User: The target is a WYL domain-containing protein from Sphingomonas: MQRICLSVRYNNMDMILAPHMLWTKHGDLHVDAVTVERAGSPPKIFKVGTFKLLGLGNVALTSRTFDPQPEFDPNDPKYAEAPVASVQR

The starting nanobody, numbered sequentially along its chain: QVQLAESGGGLVQAGGSLRLSCAASGRTSGLYAMGWFRQAPGKERDFVAGIILKDGKTYYADSVKGRFTITRDNYKNTLYLQMDSLKPEDTAVYYCKGIVVIPSIPIAIEVWGQGTLVTVSS

Reply: Every structure and outcome here reflects a computed view of the interface, not a laboratory measurement.

User: In round 1, does the binder's Y32R/I105L variant show enhanced affinity over its parent, the starting design?

Reply: No, predicted affinity is diminished, so the parent stays. Binder Y32, in CDR1, rests against target L29, and binder I105, in CDR3, against target L61. The variant cannot be placed reliably, so its contacts are unknown. Charged arginine may suit a leucine neighbour less well than an aromatic ring does, but either edit could be responsible.

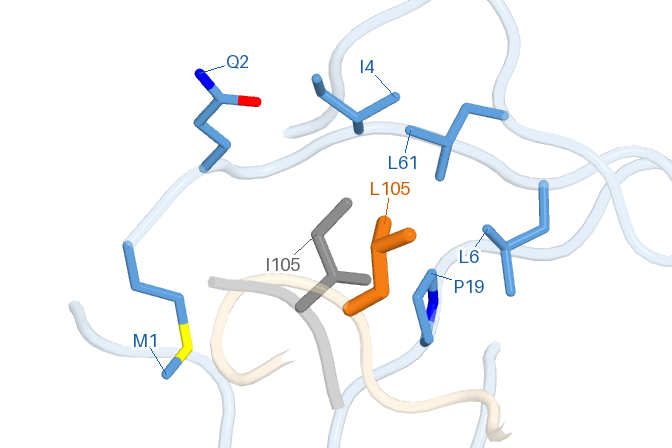
I105L is laid onto the parent's pose near target L6, P19 and L61, with the old side chain gray, the new one orange and target residues blue. Only one of the repeated predictions is pictured each time, with dashes for its possible hydrogen bonds; a bond that most other predictions lack is treated as absent in the text.

User: Briefly, for round 2: S104A/P106I/I107V and binding?

Reply: The edits impair predicted binding and are dropped. In the parent's CDR3, S104 forms a backbone-to-backbone hydrogen bond with target Q2, P106 nestles among target P19, H20, M21, A85, S86 and V87, and I107 meets target L6, V31 and L53. No dependable pose emerges for the variant. Alanine could keep a backbone bond, so the lost proline ring or the shorter side chain at 107 seems the likelier cost.

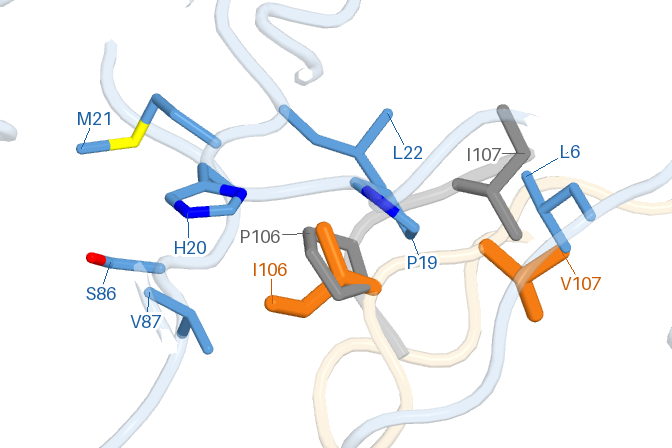
P106I and I107V are shown with target L6, P19, M21 and S86.

User: Round 3, true or false: S104F/P106Q/A108Y makes the nanobody a weaker binder.

Reply: True, it is predicted to be weaker, and the parent is kept. Binder A108 only grazes target L22, L29 and L53, but that need not mean a tyrosine fits there. Glutamine also brings a polar amide to proline's largely nonpolar site. Both explanations are tentative, since the variant's placement is uncertain.

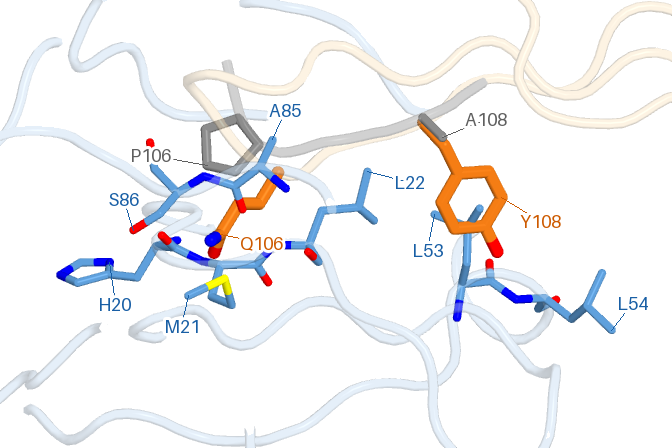
P106Q and A108Y are overlaid on the parent's pose beside target M21, L22, L53 and L54.

User: Round 4, true or false: S104H/I105L/P106Y would boost affinity.

Reply: False; computed affinity goes down, so the edits are discarded. The parent's hydrogen bond to target Q2 and its packing around target M21 and L61 have no trustworthy counterpart in the variant. Tyrosine may be too large for the space that binder P106 occupies.

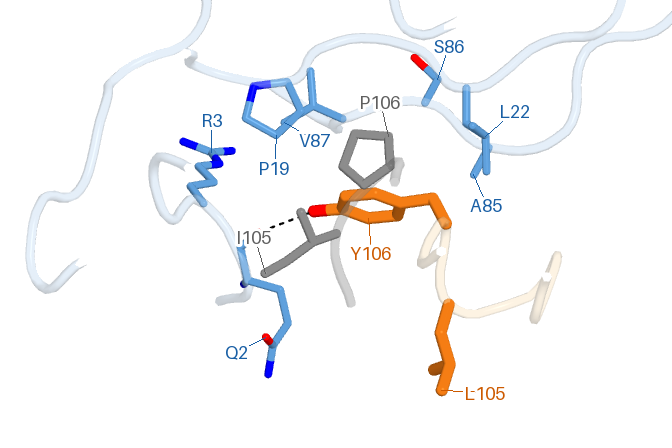
P106Y and I105L appear with target Q2, P19, L22 and S86.

User: Does I99V/I105F/I107L, in round 5, tend to improve or spoil binding?

Reply: It tends to spoil modelled binding, and the parent stands. Binder I99, in CDR3, just brushes target L29, while I105 and I107 lie against aliphatic target side chains. All the replacements are hydrophobic, yet the variant finds no clear pose, which suggests that size and branching matter too.

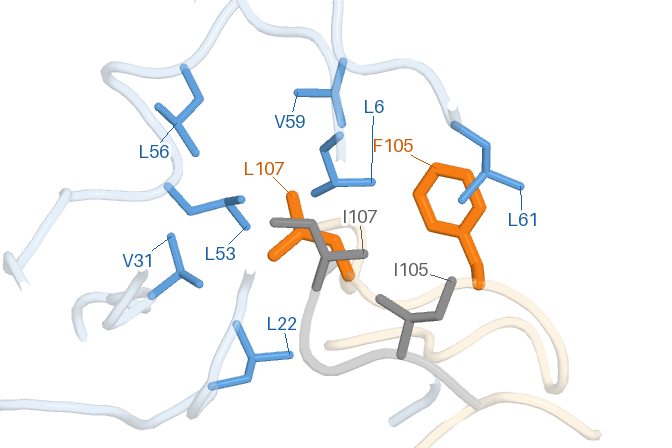
I107L and I105F are drawn among target L6, V31, L53 and L61.

User: In round 6, does P103I/I107F/A108L lose affinity?

Reply: Yes, affinity is predicted to fall, so nothing carries forward. Binder P103 has only a glancing contact with target M1, though its ring may constrain CDR3. Binder I107 and A108 both lie near target L53, and enlarging them together could crowd that patch. Without a reliable pose, neither idea can be checked.

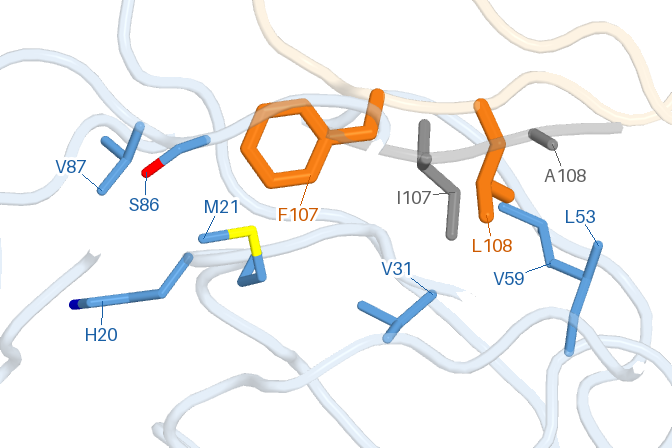
I107F and A108L are shown with target M21, V31, L53 and V59.

User: Does P106F/I107L show enhanced affinity over the parent in round 7?

Reply: No, expected affinity is diminished, and the parent remains. These binder positions supply much of the parent's packing, from target M21 and S86 across to L6 and L53. The variant has no settled placement. Phenylalanine adds bulk and leucine moves a branch point, and either might upset the fit.

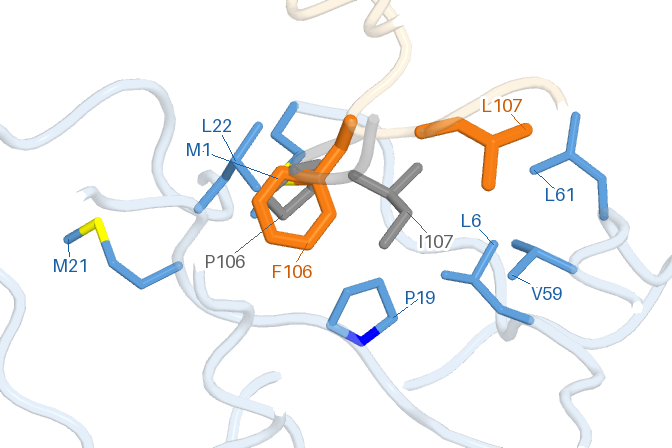
P106F and I107L appear beside target L6, P19, M21 and L22.

User: Briefly, round 8: S104N/P106E/A108V and binding?

Reply: Modelled binding is impaired, and the set is left behind. Glutamate in place of binder P106 could bury a charge against target P19 and M21, which is usually costly. Valine also needs more room than alanine near target L53. The new contacts are unresolved, so these remain inferences.

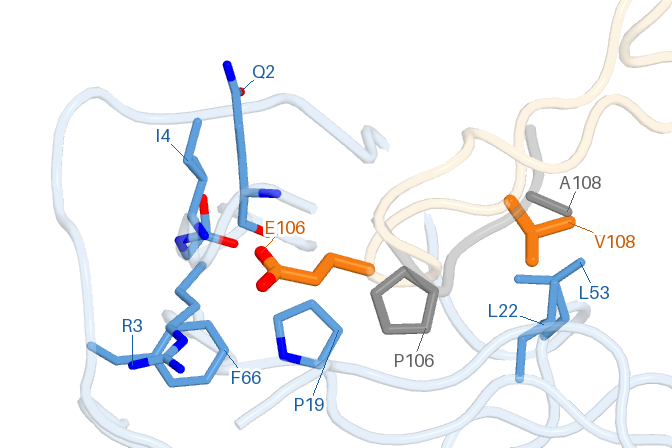
P106E and A108V are laid onto the parent's pose near target Q2, P19, L22 and L53.

User: Round 9, true or false: S104N/I105W/P106M weakens binding.

Reply: True, predicted binding weakens, leaving the starting design as parent. Tryptophan is much larger than the isoleucine that meets target L61, and flexible methionine replaces a rigid ring beside target H20 and M21. Either could disturb the loop, though the variant's pose is too uncertain to show how.

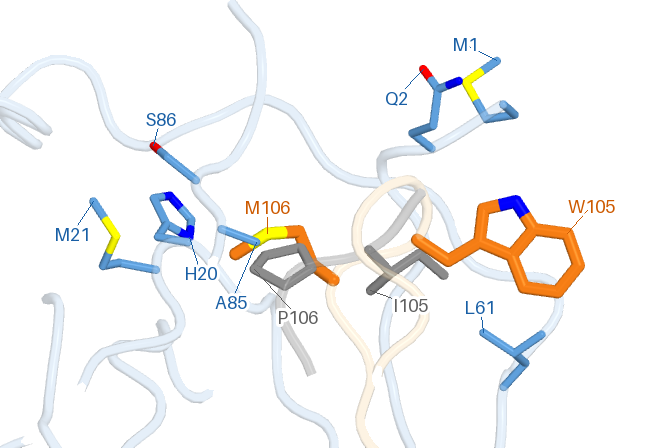
P106M and I105W are drawn with target H20, M21, L61 and S86.

User: Round 10, true or false: P103K/S104E/P106V would boost affinity.

Reply: True, predicted affinity goes up, and this variant becomes the parent. Binder K103 now leans on target A85, whereas proline only skimmed target M1. Binder E104 lacks the backbone hydrogen bond to target Q2 and merely grazes M1 and Q2. Binder V106 keeps target P19, M21 and S86 and adds L22, while giving up H20, A85 and V87.

Compact, branched valine plausibly suits this hydrophobic strand surface, and lysine's methylenes can cover an alanine. The edits arrive together, however, so none earns the credit alone.

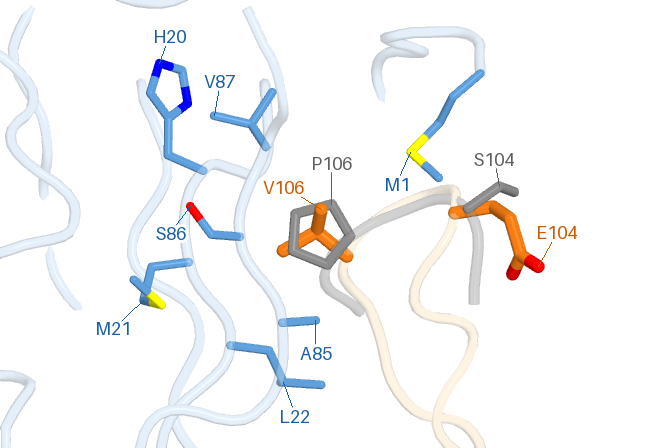
P106V and S104E are shown with target M1, M21, L22 and S86.

User: Does I105V/V106P/I107F improve or spoil binding in round 11?

Reply: It is predicted to spoil it, so the round 10 design is kept. There, binder I105 meets target L61, V106 reaches target L22, and I107 lies against target L6 and L53. The variant cannot be positioned with confidence. Proline may suit the altered loop less well, or phenylalanine may be too bulky.

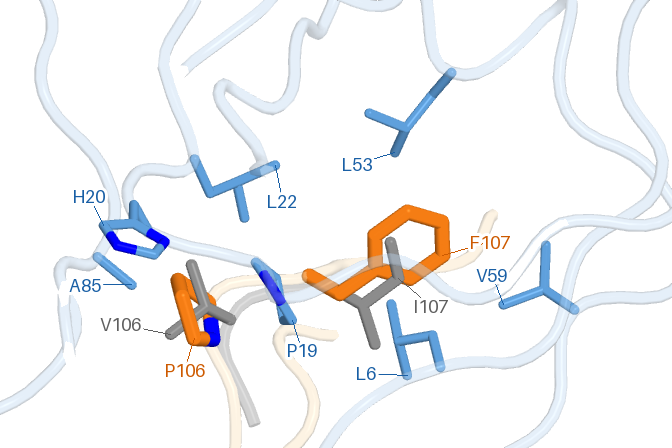
V106P and I107F appear with target L6, P19, L22 and L53.

User: In round 12, does K103S/V106A/E110Q lose affinity?

Reply: Yes, the predicted loss is large, and the edits are dropped. Shortening binder K103 and V106 removes carbon that covers target A85 and the patch around M21. Binder E110, further along CDR3, only brushes target L54 and here loses its charge. Reduced packing is a plausible cause, but no firm pose confirms it.

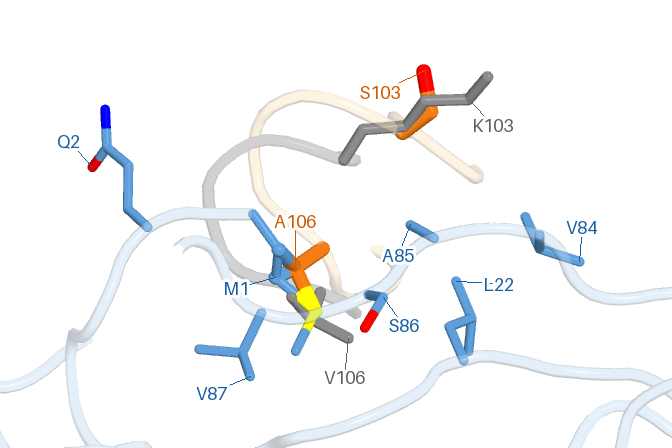
V106A and K103S are drawn beside target L22, V84, A85 and S86.

User: Does Y32R/K103L/E110R enhance affinity over the parent in round 13?

Reply: No, computed affinity is greatly diminished, and the parent holds. Its Y32 lies across target T24 and L29, a flat contact that arginine may not reproduce. The binder also loses the lysine beside target A85 and reverses a charge near target L54. With no credible placement, these effects cannot be separated.

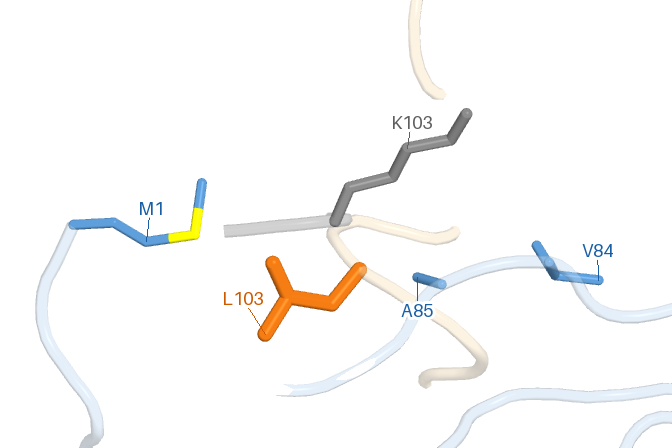
K103L is overlaid on the parent's pose near target M1, V84 and A85.

User: Briefly, round 14: Y32V/E104L/V106Q and binding?

Reply: Predicted binding is badly impaired, so the parent is unchanged. Valine may be too short to replace binder Y32 on target T24 and L29, and glutamine too polar for target M21 and L22. Binder E104 has little contact to lose. Where the new side chains sit is uncertain.

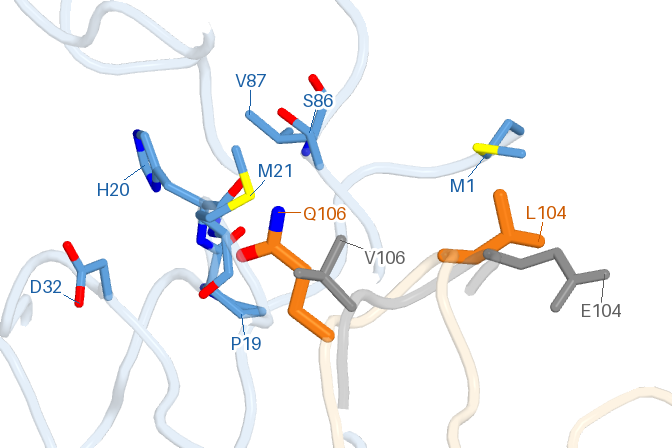
V106Q and E104L are laid onto the parent's pose with target M1, P19, M21 and S86.

User: Round 15, true or false: V101I/I105A/I107T makes a weaker binder.

Reply: False, it is predicted to bind more strongly and becomes the parent. Binder I101, in CDR3, keeps valine's contacts with target L22 and V84 and, with an extra carbon, reaches L29. Binder A105 still meets target L61, while T107 retains target L6 but loses L53.

Trimming 105 and 107 may let the loop settle more comfortably, with threonine preserving isoleucine's branching near the backbone. Alternatively, the added packing at 101 may outweigh a cost elsewhere.

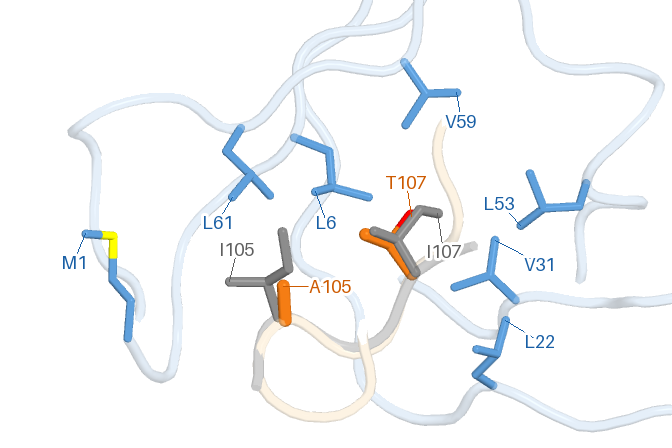
I107T and I105A are shown among target L6, V31, L53 and L61.

User: Round 16, true or false: the binder edits L31I/A33S would raise affinity.

Reply: True, modelled affinity rises, and both edits join the parent. Neither CDR1 position touches the target consistently before or after, so contacts do not explain the gain. They flank binder Y32 and might influence how its ring is presented.

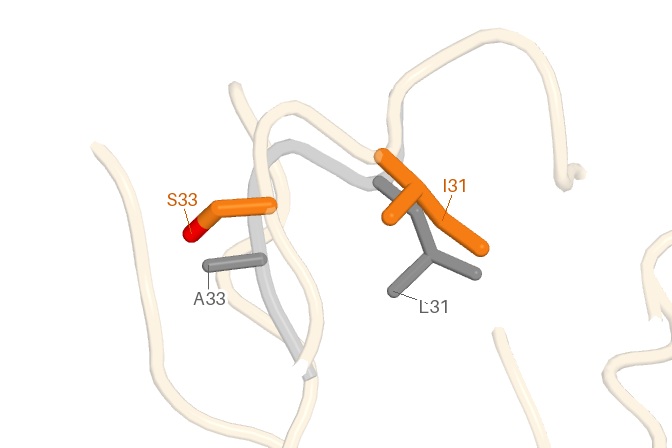
L31I and A33S are shown with no target residue close enough to draw.

User: In round 17, does Y32T/I99F/I102S tend to improve or spoil binding?

Reply: It spoils predicted binding severely and is discarded. In the parent, Y32 covers target T24 and L29 and hydrogen bonds to the backbone of target G27. Binder I99 grazes target L29, L53 and L54, and binder I102 grazes target M1. None of the replacements holds a steady contact, and binder A108 also loses its packing against target L53. Threonine has a hydroxyl but probably lacks tyrosine's reach, although the CDR3 edits may share the blame.

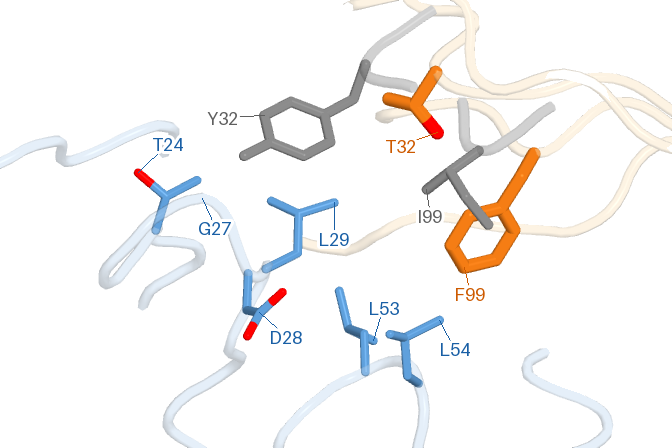
Y32T and I99F appear with target T24, G27, L29 and L53.

User: Does Y32E/I102M/V106I lose affinity in round 18?

Reply: Yes, expected affinity drops sharply, and the parent stays. Glutamate offers neither tyrosine's ring for target L29 nor its hydroxyl for target G27. Isoleucine may overfill the site where binder V106 meets target P19, H20, M21, L22 and S86, while I102M alters only a faint contact with target M1. No reliable pose settles which matters most.

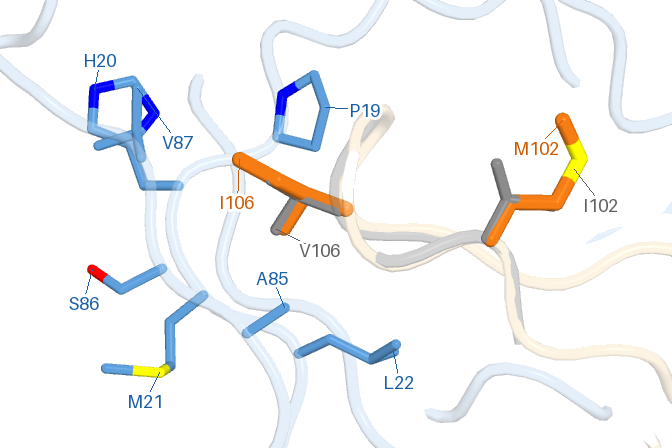
V106I and I102M are drawn with target P19, H20, M21, L22 and S86.

User: Which design is best overall?

Reply: The round 16 design, carrying L31I/A33S/V101I/P103K/S104E/I105A/P106V/I107T, is predicted to bind far better than the start, with moderate confidence in its interface.

Its sequence is: QVQLAESGGGLVQAGGSLRLSCAASGRTSGIYSMGWFRQAPGKERDFVAGIILKDGKTYYADSVKGRFTITRDNYKNTLYLQMDSLKPEDTAVYYCKGIVIIKEAVTAIEVWGQGTLVTVSS

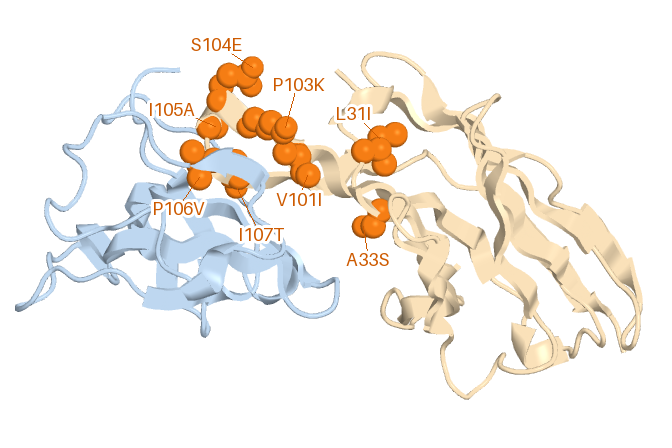
The whole final complex has the target in pale blue, the binder in pale orange and the side chains that differ from the start as orange spheres.

User: What does this target want from a binder?

Reply: The predictions favor compact CDR3 side chains against a mostly hydrophobic surface. That means valine at binder 106 for target P19 through L22 and S86, alanine at 105 for target L61, threonine at 107 for target L6, and alanine at 108 for target L53. Alongside them, aliphatic I101 covers target L22 and V84, and the binder's long K103 and E104 lie against target A85 and M1, respectively. In CDR1, the predictions favor tyrosine at 32, which packs against target T24 and L29 and hydrogen bonds to G27.

They argue against replacing binder Y32, putting aromatic bulk at 105 through 108, or placing glutamine or glutamate at 106, where even alanine and isoleucine appear only in variants predicted to be weaker. Because every round combines edits, these preferences describe combinations and remain inferences for any single position.